# Nanobody edits against a Rhodococcus DUF3263 protein

The target, a DUF3263 domain-containing protein from Rhodococcus (possibly one domain of it): MHSISPPDRALVAFAIEWAPYGGADAEDLFIRFGVQRNRFLHLLQAAMTPRPSDLGHLRNLKTTLCNDLLRAWNDTHHSEK

The starting binder, a nanobody: EVQLQESGGGLVQAGGSLRLSCAASGSIAGYRRLGWYRQAPGKQREVVAVIVGESDTFYVDSVKGRFTISRDNAKNTVYLQMNSLKPEDTAVYYCNVLRFGGGLYSEWGKGTLVTVSS

Computed backbone of the complex, before any changes:
Amino acid sequence: MHSISPPDRALVAFAIEWAPYGGADAEDLFIRFGVQRNRFLHLLQAAMTPRPSDLGHLRNLKTTLCNDLLRAWNDTHHSEK
Amino acid sequence: EVQLQESGGGLVQAGGSLRLSCAASGSIAGYRRLGWYRQAPGKQREVVAVIVGESDTFYVDSVKGRFTISRDNAKNTVYLQMNSLKPEDTAVYYCNVLRFGGGLYSEWGKGTLVTVSS
Repeated sequence: MHSISPPDRALVAFAIEWAPYGGADAEDLFIRFGVQRNRFLHLLQAAMTPRPSDLGHLRNLKTTLCNDLLRAWNDTHHSEK
Repeated sequence: EVQLQESGGGLVQAGGSLRLSCAASGSIAGYRRLGWYRQAPGKQREVVAVIVGESDTFYVDSVKGRFTISRDNAKNTVYLQMNSLKPEDTAVYYCNVLRFGGGLYSEWGKGTLVTVSS
């Protein structure tokens, strides 16, 4: 992930760290990043958007890992109803 | 679902190497994400390395170039090769497997202690 800036790499690492739990809770997110969940996921998606200069396998990694993280952070079985 | 058991930890001097193994009680072929995490005393658990699908890997910056994650579906095992170890790598190392189905399925190992002395 050399094509991701250091602040964005920290955000990606945090997302991976909490993915086994379905994402971090709102308190941990606010303490670490000062944002709510939807904003965090937007920032994550932006950080993992392939750059025009990224080569094929790196573009695939960014896409597959980002999709995996979004599924983990959104796949809670909890209804918003 | 599966049970995970880590092994290969121990005491090693800085600059040394260790290979961690995470043996699963059943098939890991259906698990899309496998990873190694670590927890140092007094700190939160943090990601070290993950593999997504069969070959897409991510490493935190502090271990990139020194650690290699791999999976062996035939042996139902995940490995972490740790080279050029540093005292800051001292932690309990946990493996985790993750899959999706009717929900999120996540299983953790019991951990293996790695101590790197100066």

All structures and binding effects described here are computed, and none has been measured. Residues are numbered sequentially along each chain, without an antibody numbering scheme.

The site is mostly helical. One stretch of the target presents nonpolar V12, A13 and I16, flanked by R9 and E17, and leads into a loop carrying P20 and Y21. Another presents L61, T64, L65, D68, R71 and A72, a mixture of nonpolar, polar and charged side chains.

The starting binder uses its framework as well as its three CDR loops. Framework V47 lies on target A13, I16 and E17, and framework W108 on target P20 and Y21. CDR2 spans the two stretches, CDR1 meets target D68, and CDR3 reaches from target P20 to A72. Each mutant is made from the running best and compared with it, beginning with this design.

## CDR positions across the binding face

What happens when R32Q in CDR1, D56N in CDR2 and F100L in CDR3 are made together?

Prediction: The combination is predicted to destabilize the complex, so the starting design remains the running best. Before the edits, binder D56 rests on target L61, binder F100 covers target D68, R71 and A72, and binder R32 has no consistent partner. The mutant gives up two charges and an aromatic ring, but it cannot be placed reliably on the target, and no single edit can be blamed.

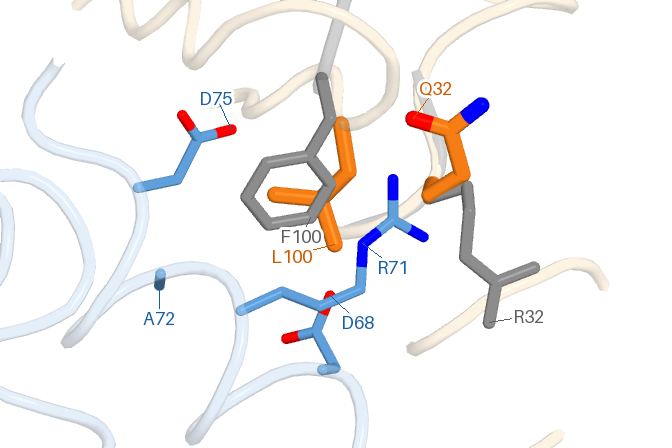
F100L and R32Q, laid onto the earlier pose near target D68, R71, A72 and D75, with old side chains gray, new ones orange and target residues blue. These views use one predicted model apiece and draw its polar contacts as dashes; the discussion ignores those that don't recur across predictions.

How does the binder fare with V52P and T57I in CDR2, plus S106K in CDR3?

Prediction: This mutant is computed to be unfavorable and is dropped. In the running best, binder V52 touches target D68, binder T57 grazes target L61, and binder S106 hydrogen-bonds to the backbone of target P20. The mutant's pose is too uncertain to show what replaces these contacts. Proline could constrain CDR2, or lysine could be too long for the serine's place, but the effects are not separated.

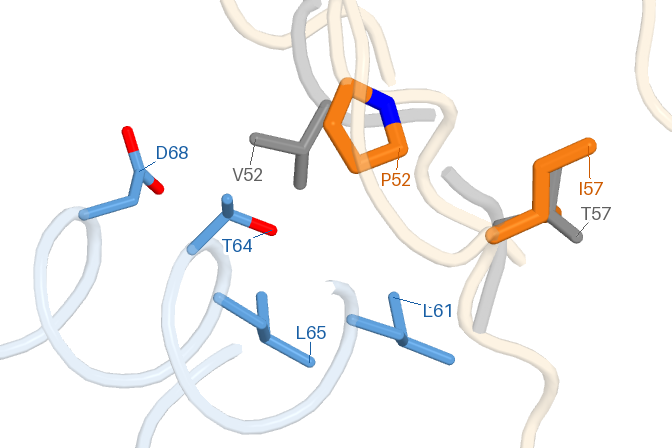
V52P and T57I, laid onto the earlier pose, with target L61, T64, L65 and D68.

What follows from combining R33I in CDR1 with V52L and F58W in CDR2?

Prediction: These edits are predicted to stabilize the complex greatly, and the mutant becomes the running best. Binder I33 still lies against target D68, though the arginine's salt bridge is gone. Binder L52 meets target L61 and L65, where valine met D68. Binder W58 keeps the phenylalanine's contacts with target V12, I16 and L65 and extends to A13.

Nearby, binder R32 now touches target D68, and binder L98 reaches target A19. Binder Y37 trades its hydrogen bond to the target I16 backbone for packing on that residue and leaves target P20, while binder G102 loses its hydrogen bond to target H77. Fuller coverage of the nonpolar helical surface plausibly explains the gain, but the credit belongs to the edits as a group.

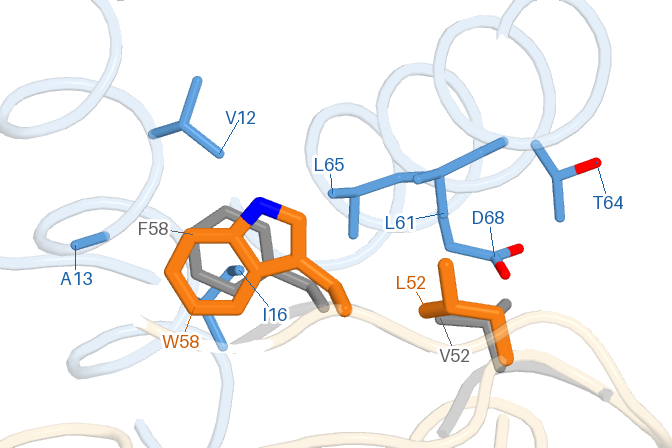
F58W and V52L with target V12, A13, I16, L61, L65 and D68.

Suppose D56Q in CDR2 accompanies L104Y and S106W in CDR3. What is the result?

Prediction: The set is computed to be strongly unfavorable and is not kept. Binder Q56 settles on target L61, which aspartate only brushed. Binder Y104 exchanges the leucine's contact with target A72 for packing and a hydrogen bond at R71. Binder W106 hydrogen-bonds to the backbone of target A19 instead of P20. The whole pose shifts, and binder R32 and I33 no longer pack against target D68. The new local contacts seem to come at the expense of the overall fit.

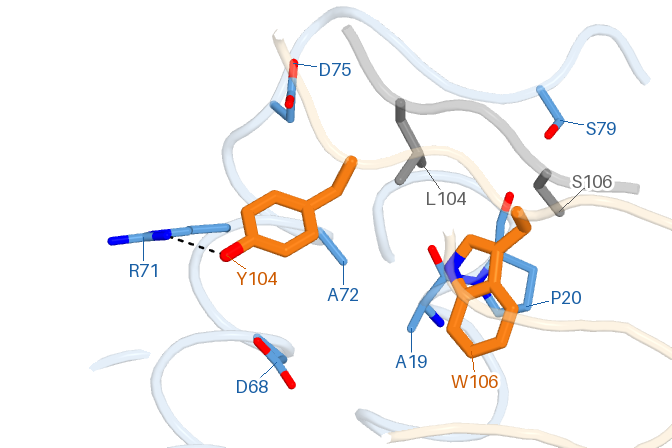
L104Y and S106W with target A19, P20, R71, A72 and D75.

## CDR3 and CDR1 around target P20, D68 and A72

What does L104Y do by itself?

Prediction: Alone, it is predicted to destabilize the complex severely, so leucine stays. Binder L104 sits on target A72, with a backbone hydrogen bond to target D75, whereas tyrosine finds no lasting contact. Binder V47 also comes away from target A13 and I16. The long aromatic side chain may fit poorly against this part of the helix, with effects that reach the framework.

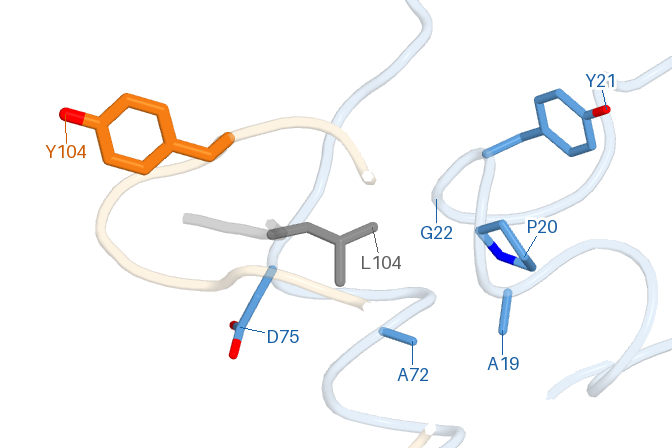
L104Y with target A19, P20, Y21, G22, A72 and D75.

How does a small polar side chain compare at the same position, in L104S?

Prediction: Serine is also computed to be highly unfavorable, and the running best stands. Binder S104 only skims target D75 and H78, leaving A72 without the leucine's packing. Binder L98 loses contact with target P20, and binder W108 loses its hydrogen bond to target Y21. Excess bulk cannot explain this result, which suggests that the position needs nonpolar contact.

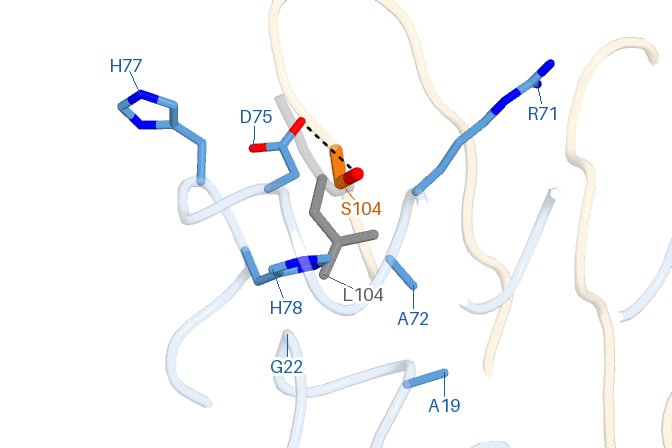
L104S with target A19, R71, A72, D75, H77 and H78.

At the base of CDR3, what is the effect of N96I?

Prediction: A large destabilization is predicted, and the edit is discarded. Asparagine and isoleucine both lie against target P20, so the local contact does not explain the loss. Farther away, binder I33 leaves target D68, and binder Y37 and V47 stop packing on target I16, although Y37 regains its hydrogen bond there. Isoleucine branches close to the backbone and may disturb how this face of the nanobody sits.

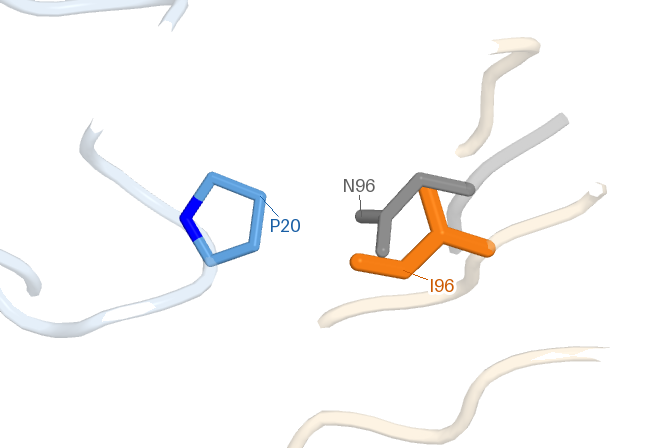
N96I beside target P20.

What if the CDR1 edit R32I replaces a charged side chain with a nonpolar one?

Prediction: The edit is computed to be very unfavorable, so arginine is retained. In the running best, binder R32 both packs against target D68 and forms a salt bridge with it. Isoleucine preserves the packing but cannot pair with the carboxylate. Binder I33 also loses target D68, and binder S106 loses its hydrogen bond to target P20. With the arginine at binder position 33 already gone, R32 probably supplies the countercharge that this aspartate needs.

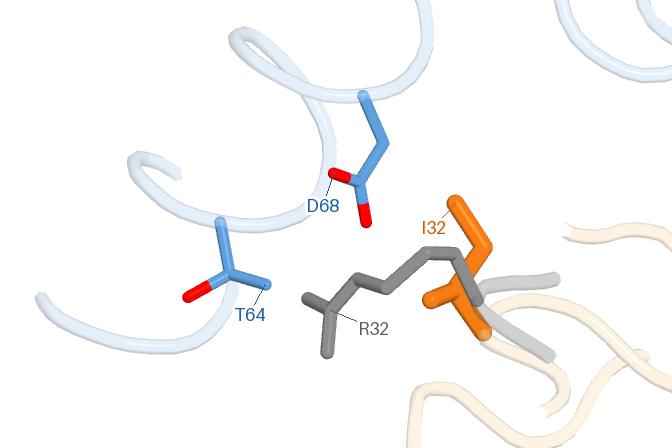
R32I with target T64 and D68.

How does F100L in CDR3 behave as a single edit?

Prediction: Predicted stability is about the same, and the running best keeps F100. Leucine covers target D68, R71 and A72 as phenylalanine does, so an aromatic ring appears unnecessary here. Binder R32 comes close to the like charge of target R71 without an evident net cost. This hints that F100L is not the source of the first mutant's loss, although the surrounding sequence differs.

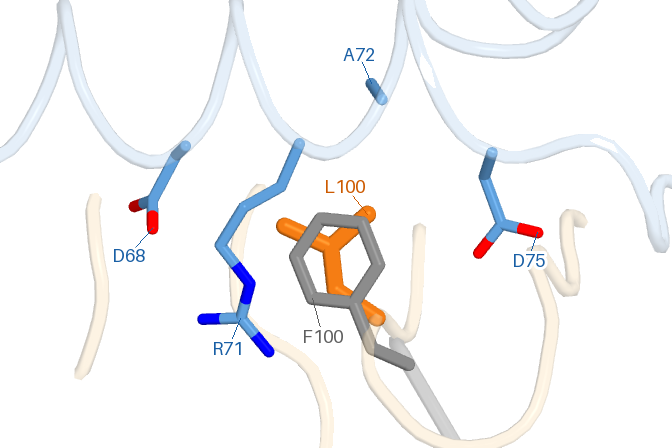
F100L with target D68, R71, A72 and D75.

What comes of shortening a CDR1 side chain by one carbon, with I33V?

Prediction: This edit is predicted to destabilize the complex sharply and is rejected. Binder I33 rests on target D68, but the valine mutant has no dependable pose from which to read contacts. The extra carbon may fill space at the interface or support the shape of CDR1, though neither explanation is established.

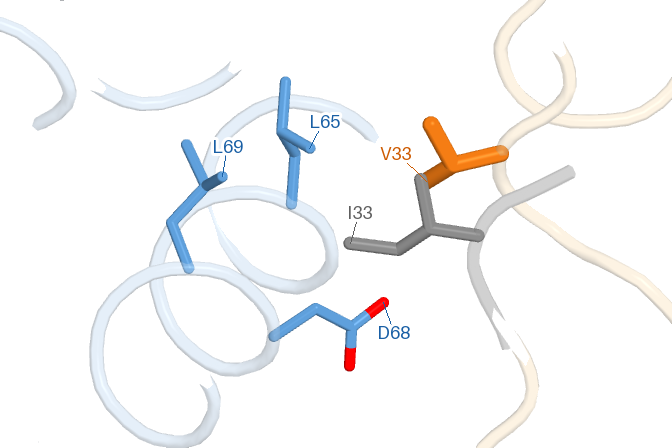
I33V with target L65, D68 and L69.

Back at the base of CDR3, how does N96R fare?

Prediction: It is computed to be strongly unfavorable, and N96 stays. Binder R96 keeps the contact with target P20 and adds a hydrogen bond to the backbone of target E17. However, the binder moves: its R32 and I33 stop packing on target D68 and meet target T64 and I16, respectively. Taken with N96I, this suggests that the position suits a compact polar side chain better than a long or branched nonpolar replacement.

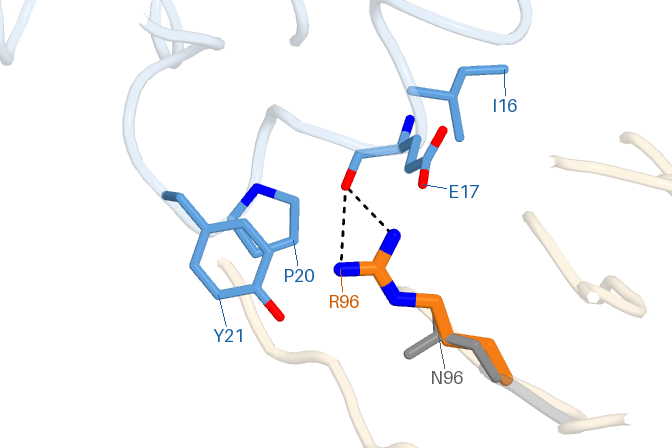
N96R with target I16, E17, P20 and Y21, the old binder laid onto the new pose.

What does exchanging one ring for another in CDR3 do, with Y105H?

Prediction: The exchange is computed to be roughly neutral and is not carried forward. Neither tyrosine nor histidine holds a persistent contact with the target, which fits the lack of an effect. Elsewhere, binder Y37 gains packing on target P20, while binder W108 loses its hydrogen bond to target Y21.

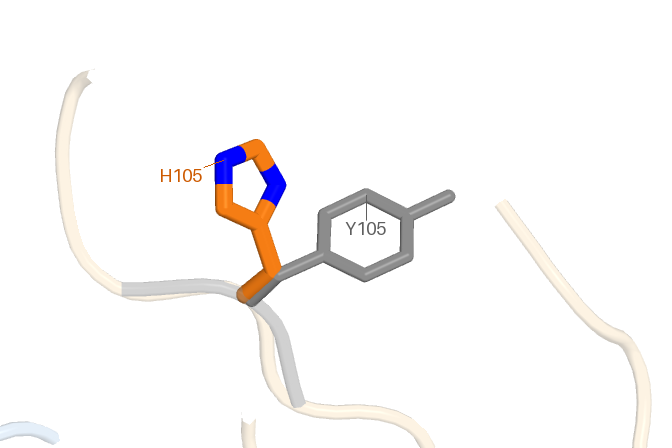
Y105H, with no target residue near enough to be drawn.

And what does histidine do one position earlier, in L104H?

Prediction: Here it is predicted to destabilize the complex greatly, leaving the running best unchanged. Binder H104 loses the leucine's hold on target A72 and D75 and finds no stable substitute. Binder R45 and W108 also lose their hydrogen bonds to target Y21. Tyrosine, serine and histidine differ widely in size, yet each carries a polar group and each loses target A72, which points toward a preference for aliphatic side chains.

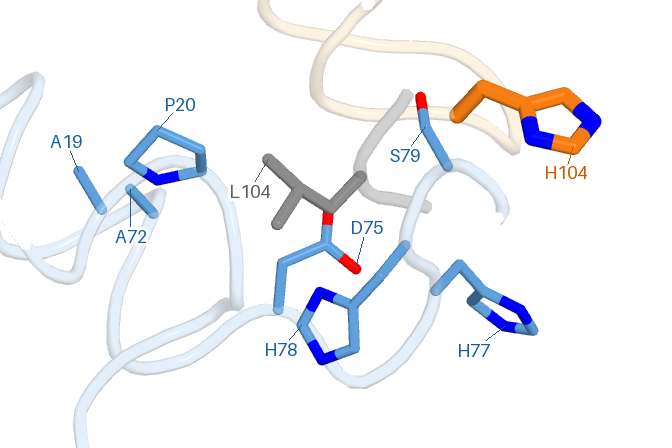
L104H with target A19, P20, A72, D75, H77 and H78.

## The CDR2 and CDR3 edges of the interface

What happens when D56E lengthens an acidic side chain in CDR2?

Prediction: The edit is predicted to stabilize the complex, and this mutant becomes the running best. Binder D56 makes only glancing contact with target H57, N60, L61 and T64, whereas E56 packs against target N60 and L61. Because the charge is unchanged, the gain probably comes from the extra methylene, which lets the side chain reach the helix.

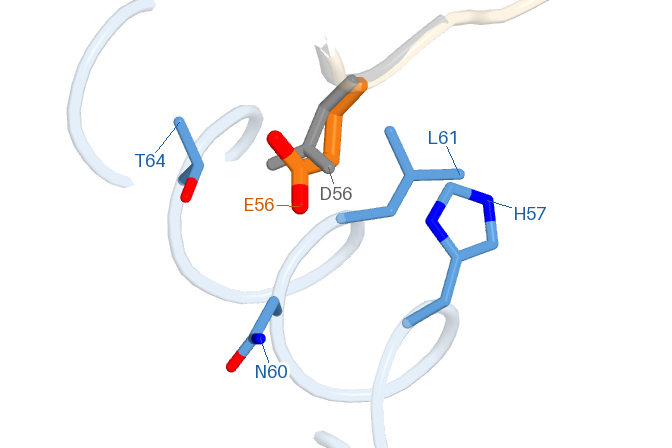
D56E with target H57, N60, L61 and T64.

With E56 in place, what is the effect of Y105K in CDR3?

Prediction: Lysine is computed to be highly unfavorable, so Y105 remains. The tyrosine only grazes target E80, and lysine forms no lasting contact despite that nearby acid. The pose shifts, with binder Y37 and V47 losing their packing on target I16 and V47 also leaving target A13. Direct contacts at position 105 do not explain the loss. Since histidine is tolerated in the earlier mutant, a ring here may help CDR3 keep its shape.

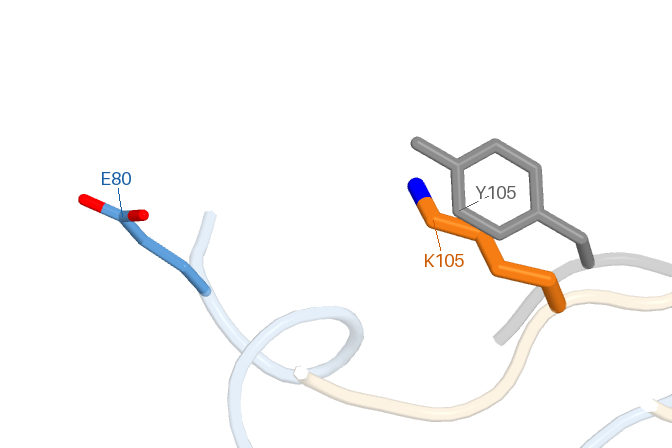
Y105K with target E80.

How does the complex respond to E54N, which puts a shorter, neutral side chain in CDR2?

Prediction: The change is computed to be favorable and joins the running best. Binder E54 has no regular partner, but N54 lies against target T64 and hydrogen-bonds to it. Binder E56 also gains contact with target H57. An amide can donate or accept a hydrogen bond, which suits a threonine neighbor, and the new contact may help seat CDR2 along the helix.

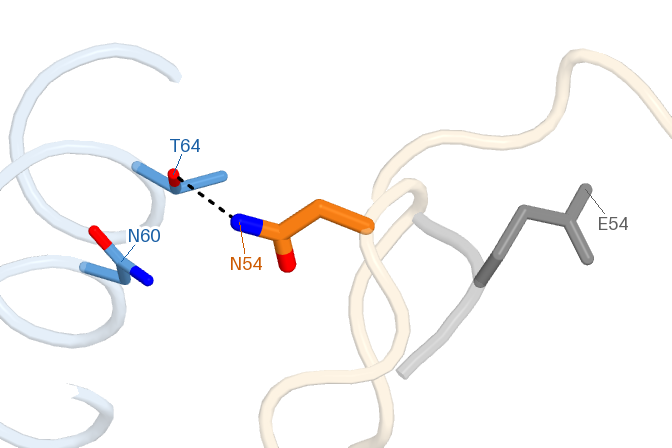
E54N with target N60 and T64.

What does T57I in CDR2 contribute when made alone?

Prediction: It leaves predicted stability essentially unchanged and is not adopted. Threonine and isoleucine both merely brush target L61. A more hydrophobic side chain presumably gains little where so little of it meets the target.

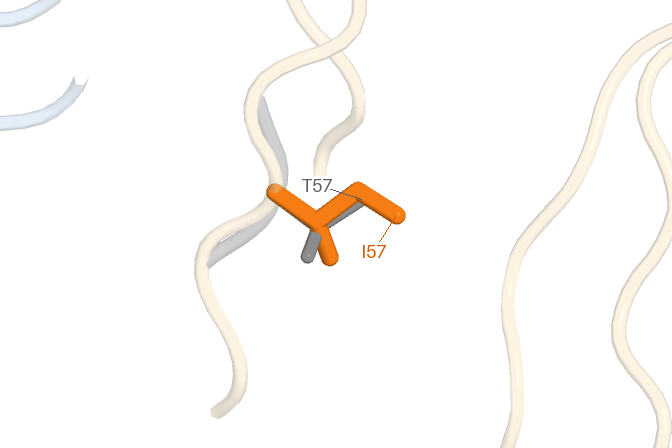
T57I, with no target residue close enough to appear.

How does a smaller aliphatic side chain serve in CDR3, with L104V?

Prediction: Valine is computed to be about as favorable as leucine, and the running best keeps L104. Binder V104 retains the packing on target A72, adds contact with target D75 and H77, and forms a hydrogen bond between its backbone and that of target H78. Binder S106 also gains a hydrogen bond to the target P20 backbone. These additions bring no clear benefit. Valine is the only replacement tried that keeps target A72 and the only one tolerated, which supports the inference that aliphatic packing matters here.

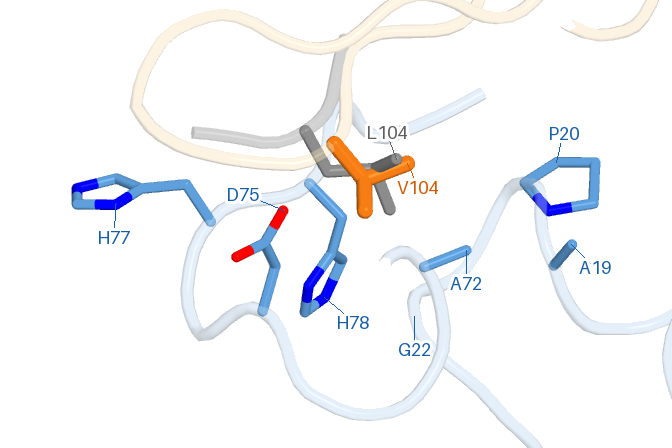
L104V with target A19, P20, A72, D75, H77 and H78.

## The whole interface

The best design overall carries R33I, V52L, E54N, D56E and F58W, and is predicted to form a far more stable complex than the starting binder. Its interface is modelled with confidence.

Its sequence: EVQLQESGGGLVQAGGSLRLSCAASGSIAGYRILGWYRQAPGKQREVVAVILGNSETWYVDSVKGRFTISRDNAKNTVYLQMNSLKPEDTAVYYCNVLRFGGGLYSEWGKGTLVTVSS

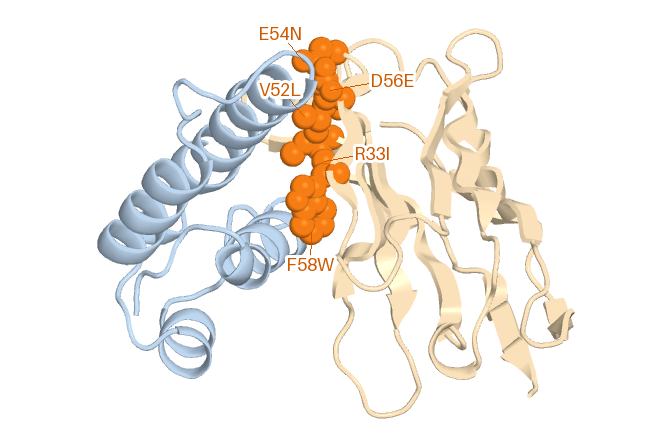
The final complex, with the target pale blue, the binder pale orange and the side chains that differ from the start as orange spheres.

## What this target wants from a binder

The predictions favor broad nonpolar coverage of target V12, A13, I16, L61 and L65. Binder W58, L52, V50, V47 and Y37 provide it, although the benefit of W58 and L52 is seen only together with I33. Beside this patch, they favor polar side chains of suitable reach: binder N54 for target T64, and binder E56 for target H57, N60 and L61.

At target D68, the favored arrangement is a positive charge from binder R32 with isoleucine beside it at position 33. Target A72 is best met by leucine or valine at binder position 104, while position 100 accepts phenylalanine or leucine. Binder N96, L98, S106 and W108 surround target P20, binder R45 and W108 hydrogen-bond to target Y21, and binder D61 pairs with target R9. Among these last residues, only N96 is tested by single edits.

The predictions argue against tyrosine, histidine or serine at binder position 104, isoleucine or arginine at 96, isoleucine at 32, valine at 33 and lysine at 105. Many of these edits loosen packing on target I16 or D68, even from a distance. The favored designs extend their contacts while keeping both of those residues covered.